# Designing a minibinder for an actinomycete isomerase-domain protein

The target is a mycothiol-dependent maleylpyruvate isomerase metal-binding domain-containing protein from Actinomycetota.

Target sequence: MDTSALETGYRELLETARAGGFGEPGGDGSWTADRVLAHVVASARLLGVTTAEVGAGTGPTYDNAPTTREAYLDAIARAAGGWDGLLSAARAAGLELVYVVRALGEDAAASPVPTRIVDGDTVRVEAPMPWSGVLNTHAEVHLPEHRARLEALRPG

Starting binder: MLTKKEKELKELKKKYPKVAGLIQFALYVIDSIPKGKSMENIAKLLVNMFRSMGKSNSDIILVLEIMKKRAKDPDHKKYLDEEIKKLEEE

This is the structural model for those sequences.
């Protein structure tokens, strides 16, 4: 499967993250920079495992809820041992996702995956989706959204 | 208690049961696009995905029209219109 959109999405997000300069969230329930980047790590890892399962033909399901749990995100950030460690984890997880997606055949990529996407307590999506559609939405919508969340934490 | 968007989705799924899942996904996408992000590639990706699910051009057009009504950015409306016109001409 073509990976150019994923590569662009991770490159741009990681450039923003490496530049730093993030302040505290404004008290509106927004995540810290650590949590945003930890969510990027968690999401890449889950999508990577799911993509490998799709390629193996095991009939996986996808549920993003674990990637949104703040205690889990805090554990990822803690294990990384600081911002530089978290950057390294995000780069590695993003690259592993790109490699497993690149190896995915087009017929396997078109396979429907039962997909559940939550935002807080709200189920936003619960339907079988073509796996390539989920991956391309991650590349074109979610990675830019997370980059925008980091940029919103910069003063000015 | 349902938000305005949750009530609207519920009504749309009831009105168009054949494409309820596509509507749900499409509205999730339009709500998630960050400020200033162009919809050109996203609109093409959605059409390709919906076609791979075996949906007719008229079903896809219906979903894109619903997205266009929800969209606030003129760029998003423009590229949704472009995809609708392509589908109408097939």
């Amino acid at each position: 499967m073509d990976t150019s959109a994923l590569e662009t999405g991770y490159r741009e997000l990681l450039e923003t993250a490496r530049a730093g300069g993030f302040g505290e969230p404004g008290g509106d329930g927004s995540w810290t920079a650590d949590r945003v980047l930890a969510h990027v790590v968690a999401s890449a890892r889950l999508l990577g495992v799911t993509t490998a399962e799709v390629g193996a033909g095991t009939g996986p399901t996808y549920d993003n809820a674990p990637t949104t749990r703040e205690a889990y995100l805090d554990a990822i950030a803690r294990a990384a041992g600081g911002w530089d460690g978290l950057l390294s984890a995000a780069r590695a997880a993003g690259l592993e996702l790109v490699y497993v997606v690149r190896a995915l055949g087009e017929d396997a990529a078109a396979s429907p995956v039962p997909t559940r996407i939550v935002d807080g307590d709200t189920v936003r999506v619960e339907a079988p989706m073509p796996w390539s559609g989920v991956l391309n939405t991650h590349a074109e919508v979610h990675l830019p959204e997370h980059r925008a969340r980091l940029e919103a934490l910069r003063p000015g | 208690m349902l938000t305005k968007k949750e009530k609207e989705l519920k009504e749309l799924k009831k009105k168009y049961p054949k494409v309820a899942g596509l509507i749900q996904f499409a509205l999730y996408v339009i709500d998630s696009i960050p400020k200033g992000k162009s919809m050109e590639n996203i609109a093409k990706l959605l059409v390709n995905m919906f076609r791979s699910m075996g949906k007719s051009n008229s079903d896809i057009i219906l979903v894109l029209e619903i997205m266009k009504k929800r969209a606030k950015d003129p760029d998003h409306k423009k590229y949704l219109d472009e995809e609708i016109k392509k589908l109408e001409e097939e």

Every structure and binding effect here is computed rather than measured.

## D59E

Problem: What does D59E, in the binder's fourth helix, do to binding?

Solution: Predicted binding is essentially unchanged. Neither side chain touches the target consistently, and the charge is the same. The starting binder remains the parent sequence, the best design so far.

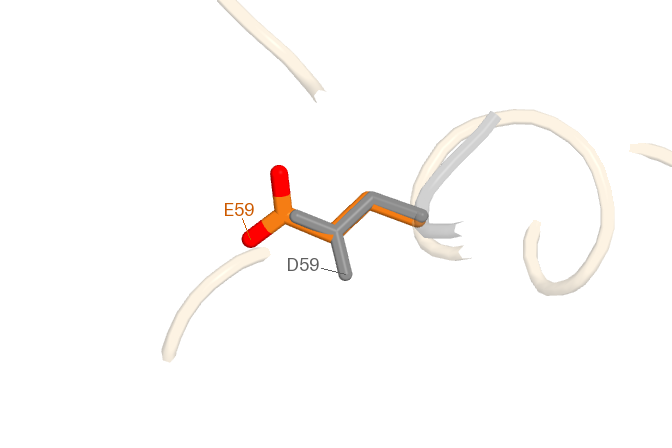
Binder swap D59E has no target residue near enough to draw; close-ups show old side chains in gray, new ones in orange and target residues in blue. Throughout, dashed lines are the polar contacts of just the one model drawn; the text follows the consensus of the predictions, so the two can differ.

## I42V

Problem: How does the binder respond to I42V in helix 3?

Solution: The prediction is about level, so I42 stays. Isoleucine rests against target E140 and V141, while the shorter valine reaches only V141. That E140 contact appears dispensable.

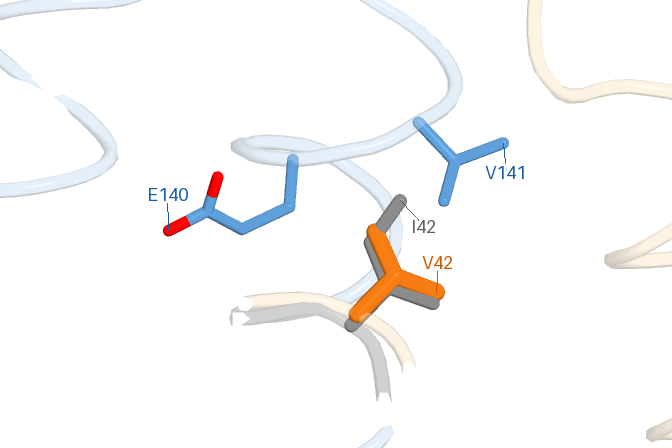
Binder swap I42V beside target E140 and V141.

## Y28D

Problem: What follows from Y28D in helix 2?

Solution: Computed binding goes down sharply, and the swap is dropped. Y28 lies against target I117, R124, V125 and H142, and hydrogen-bonds to H142. With aspartate, the binder cannot be placed reliably. A short, charged group probably cannot replace the ring's broad surface.

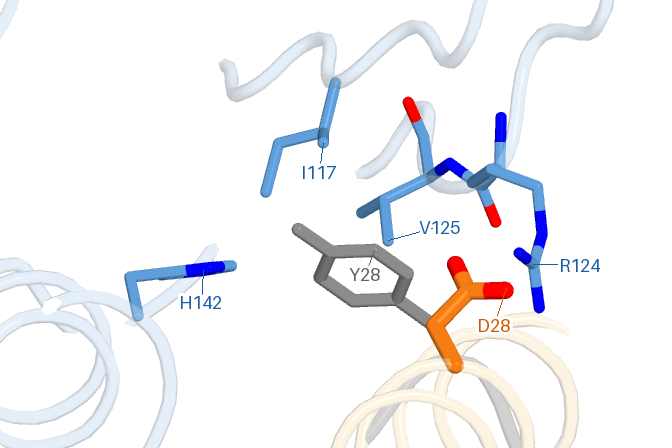
Binder swap Y28D with target I117, R124, V125 and H142.

## S32T

Problem: Does S32T, in helix 2, make a difference?

Solution: The variant is predicted to bind more tightly and becomes the parent sequence. Serine only grazes target V141 and E145, whereas threonine packs against both. Its extra methyl group likely fills a small gap.

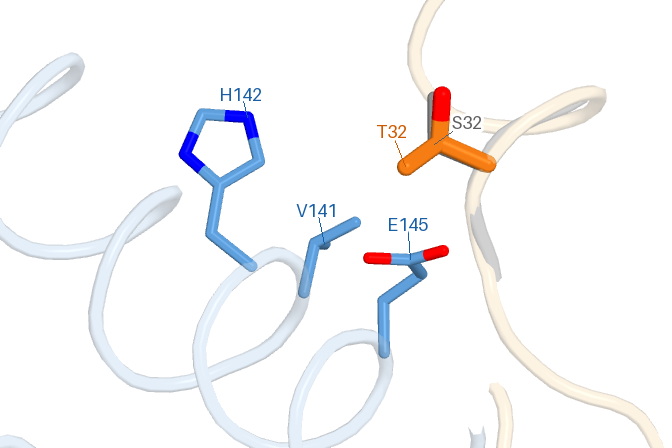
Binder swap S32T near target V141, H142 and E145.

## M49Q

Problem: Where does M49Q, in helix 3, leave the design?

Solution: It comes out far behind in the prediction, so M49 stays. Methionine covers target M129, P130 and G133, while glutamine loses M129. The side chains are similar in size, which suggests that a polar amide suits this nonpolar patch poorly.

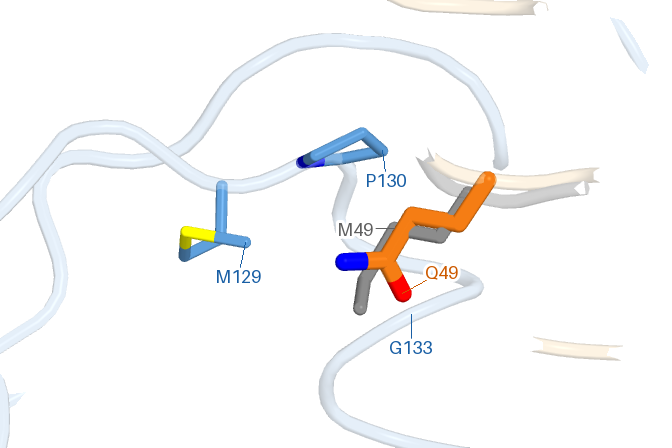
Binder swap M49Q facing target M129, P130 and G133.

## F25R + K37A + I42T + L45F

Problem: What happens with F25R + K37A + I42T + L45F, spanning helices 2 and 3 and their connecting loop?

Solution: The predicted effect is strongly negative, and the parent sequence stands. In the parent, F25 contacts target V125, M129 and T137, K37 forms a salt bridge with target E140, I42 meets target E140 and V141, and L45 meets target N136. The variant has no dependable placement. Burying arginine or losing the salt bridge could be responsible, but no swap is isolated.

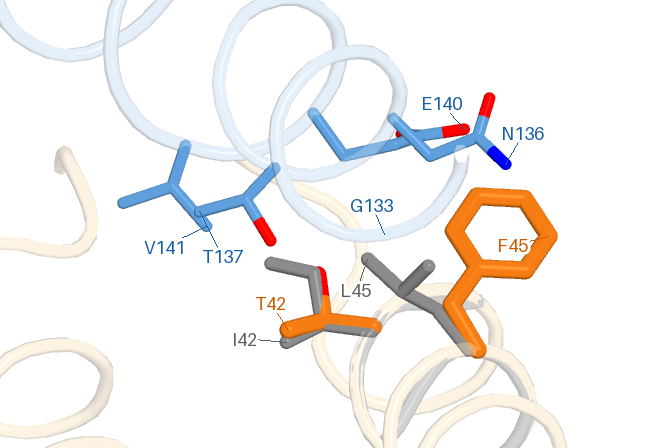
Binder swaps L45F + I42T with target G133, N136, T137, E140 and V141.

## L27M + D31N + P34L + M53R

Problem: How does L27M + D31N + P34L + M53R fare across the same two helices and loop?

Solution: Computed binding falls steeply, and the set is discarded. The binder docks differently. Its positions 27, 31 and 34 lose contact, including D31's salt bridge to target R124 and P34's packing against target P144 and E145.

M53 lay on target M129 and P130, but R53 instead meets target V49, forms a salt bridge with target E53, and hydrogen-bonds to target T50 and the T61 backbone. These new bonds apparently cannot make up for the original interface.

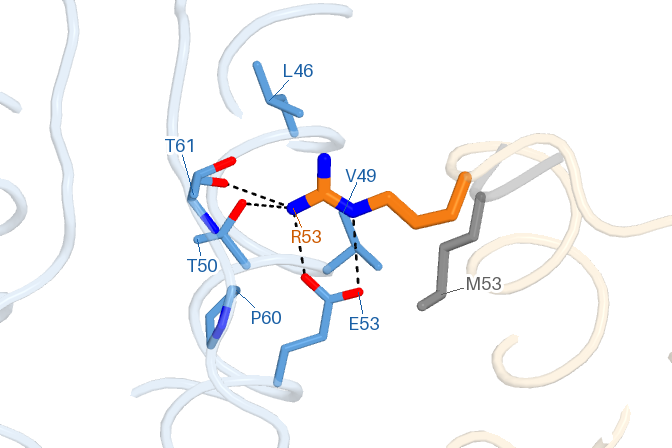
Binder swap M53R among target L46, V49, T50, E53, P60 and T61.

## E6P + L27E + D31V + I42R

Problem: What is the effect of E6P + L27E + D31V + I42R, in helices 1 to 3?

Solution: The variant is predicted to bind much more weakly and is set aside. No trustworthy binding arrangement emerges. The swaps remove E6's hydrogen bond to target T122 and D31's salt bridge to target R124, which L27 only brushed, and put a charge where I42 met target V141. Proline may also disrupt helix 1, though the causes cannot be separated.

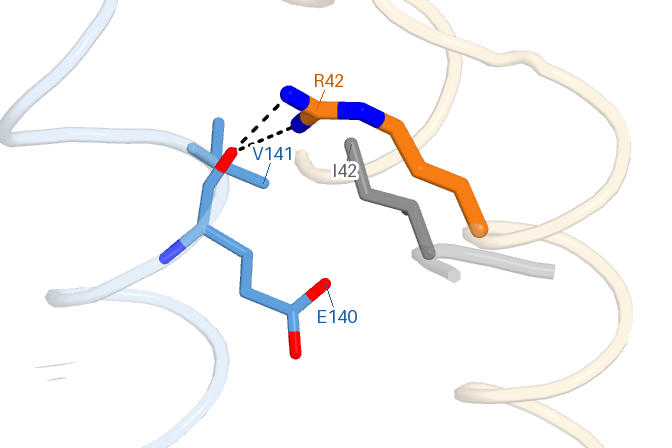
Binder swap I42R beside target E140 and V141.

## G21Y + Y28M + V29L + L45Y

Problem: How does G21Y + Y28M + V29L + L45Y, in helices 2 and 3, compare with the parent sequence?

Solution: It lands far behind in the prediction and is not kept. Its position on the target is uncertain. Losing Y28's ring and hydrogen bond is a plausible cause, given Y28D. Crowding is possible too, since larger side chains replace G21 near target A127, V29 near target T137 and V141, and L45 against target N136.

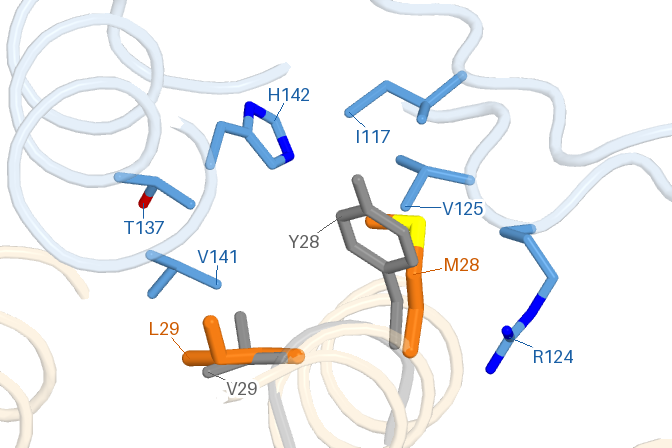
Binder swaps Y28M + V29L with target I117, R124, V125, T137, V141 and H142.

## T32S + N41K + S52E + E83K

Problem: What comes of T32S + N41K + S52E + E83K, in helices 2, 3 and 5?

Solution: The predicted effect is large and negative, so none is retained. K41 packs against target E140, which N41 only skimmed, but S32 loosens contact with target V141 and E145. E52 grazes target P130 and S132, position 83 stays clear of the target, and binder R70 now approaches the like-charged target R124. Undoing S32T probably contributes, but may not explain the whole drop.

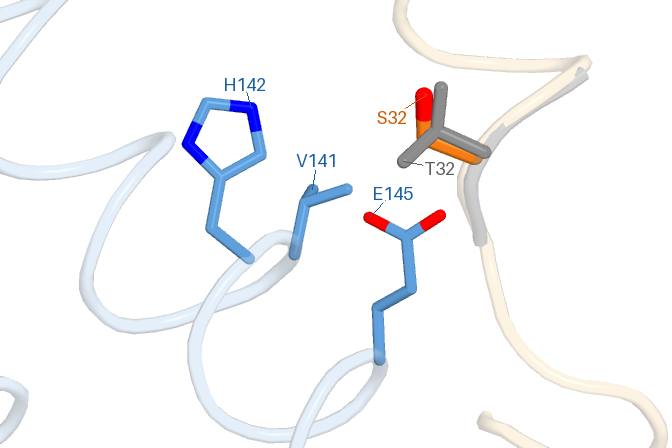
Binder swap T32S near target V141, H142 and E145.

## M53W

Problem: What does M53W, in helix 3, bring?

Solution: Computed binding goes down by a wide margin, and M53 stays. Tryptophan keeps methionine's contacts with target M129 and P130 and adds target P112 and P128. The contacts do not explain the loss, although the rigid, bulky ring may fit awkwardly.

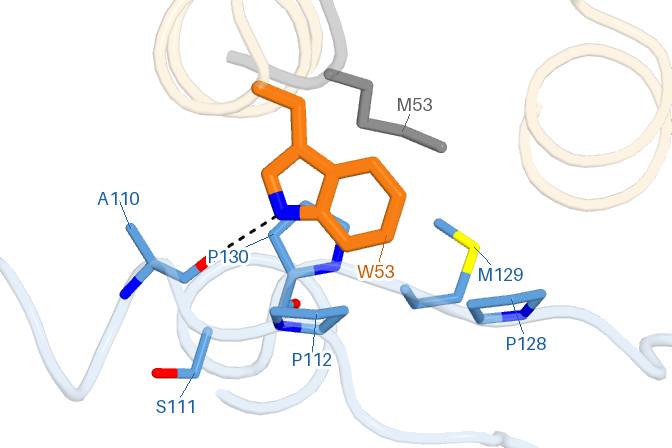
Binder swap M53W with target A110, S111, P112, P128, M129 and P130.

## G21D + F25Y + L45I + S52Q

Problem: What results from G21D + F25Y + L45I + S52Q, in helices 2 and 3?

Solution: The variant comes out ahead in the prediction and becomes the parent sequence. Y25 preserves phenylalanine's packing against target V125, M129 and T137, and its hydroxyl adds a hydrogen bond to T137. D21 and Q52 settle against target A127 and P130 respectively, which their predecessors hardly reached. I45 extends from target N136 to E140.

Elsewhere, binder K37 gains packing against target E140, while binder T32 loses target E145. A closer overall fit is a reasonable inference, but no single swap can take credit.

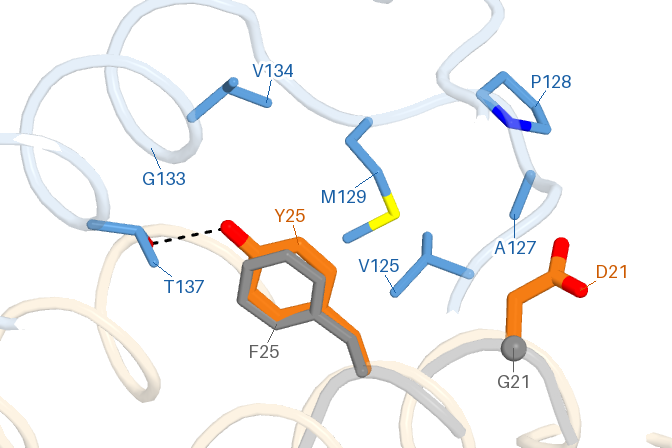
Binder swaps F25Y + G21D with target V125, A127, P128, M129, G133, V134 and T137.

## D21A + L27V + D31Q + N41D

Problem: Which way does D21A + L27V + D31Q + N41D, in helices 2 and 3, move binding?

Solution: Far weaker binding is predicted, and the parent sequence holds. The binder relocates, taking position 21 from target A127 to target A52 and E53, while its positions 27, 31 and 41 lose steady contact. Removing D31's salt bridge to target R124 may matter, as may introducing D41 near the acidic target E140.

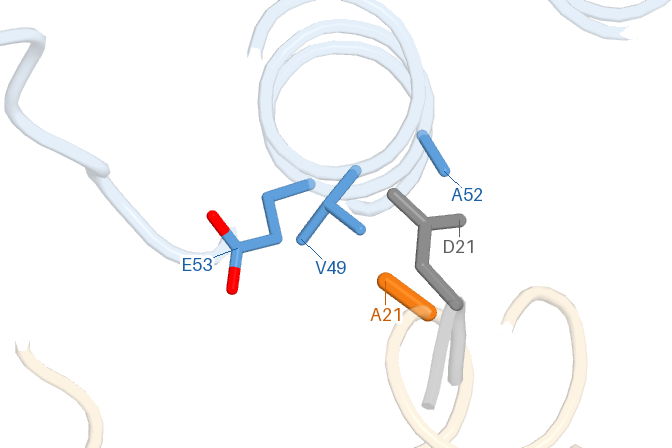
Binder swap D21A near target V49, A52 and E53.

## I42G

Problem: What happens when I42G removes a side chain from helix 3?

Solution: Computed binding hardly moves, and I42 is retained. Glycine gives up target E140 and V141, and binder I33 also loses V141. Meanwhile, binder T32 and N41 pack against target E145 and E140 respectively, perhaps compensating. As with I42V, bulk here seems optional.

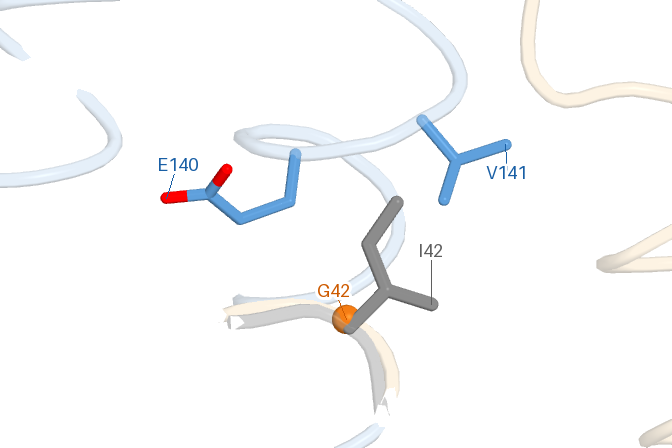
Binder swap I42G beside target E140 and V141.

## D21K

Problem: Does reversing a charge in helix 2 with D21K matter?

Solution: The prediction is roughly even, so D21 stays. Both side chains rest against target A127, and binder T32 regains target E145 in the variant. Alanine offers no charged partner, which may explain why either sign serves.

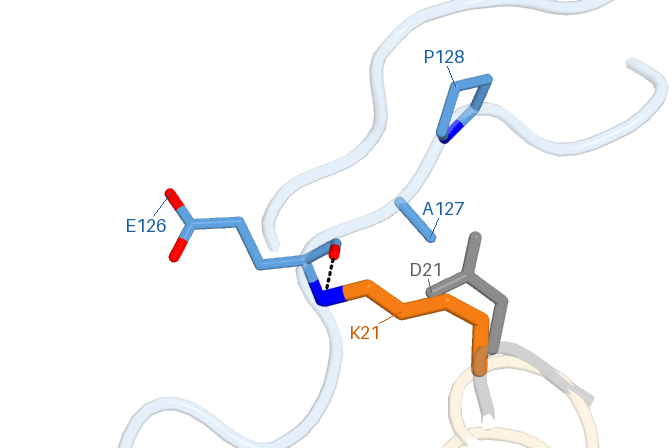
Binder swap D21K near target E126, A127 and P128.

## What the predictions favor

The best design carries G21D + F25Y + S32T + L45I + S52Q and is predicted to bind far more tightly than the start, with a confidently modelled interface.

Final binder: MLTKKEKELKELKKKYPKVADLIQYALYVIDTIPKGKSMENIAKILVNMFRQMGKSNSDIILVLEIMKKRAKDPDHKKYLDEEIKKLEEE

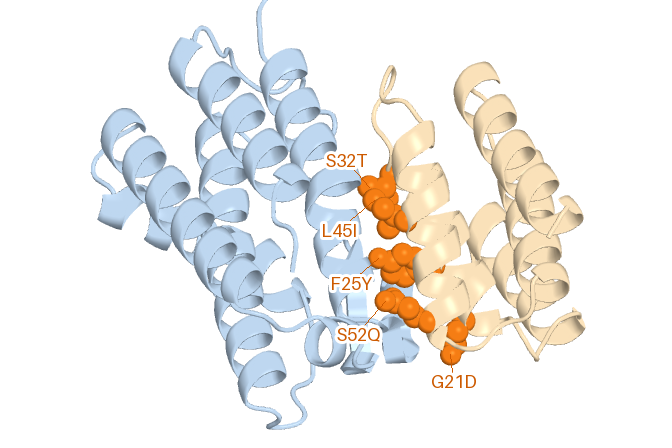
The final complex shows the target in pale blue, the binder in pale orange and side chains that differ from the start as orange spheres.

The predictions favor binder helices 2 and 3 lying across the target's strands and adjacent helix. Single swaps support Y28 against target I117, R124, V125 and H142, flexible, nonpolar M49 and M53 over target M129 and P130, and threonine at binder position 32 against target V141.

Grouped swaps give less direct support to an aromatic Y25 that hydrogen-bonds to target T137, and to I45 and Q52 against target N136 and P130 respectively. Two salt bridges appear worth preserving: binder D31 to target R124, and binder K37 to target E140. Every variant that removes either falls far behind in the prediction, though always alongside other swaps.

Binder position 21 accepts either charge, 42 tolerates smaller side chains, and 59 takes either acid. The changes to avoid are losing the ring at binder position 28, putting a polar amide at 49 and adding tryptophan's bulk at 53.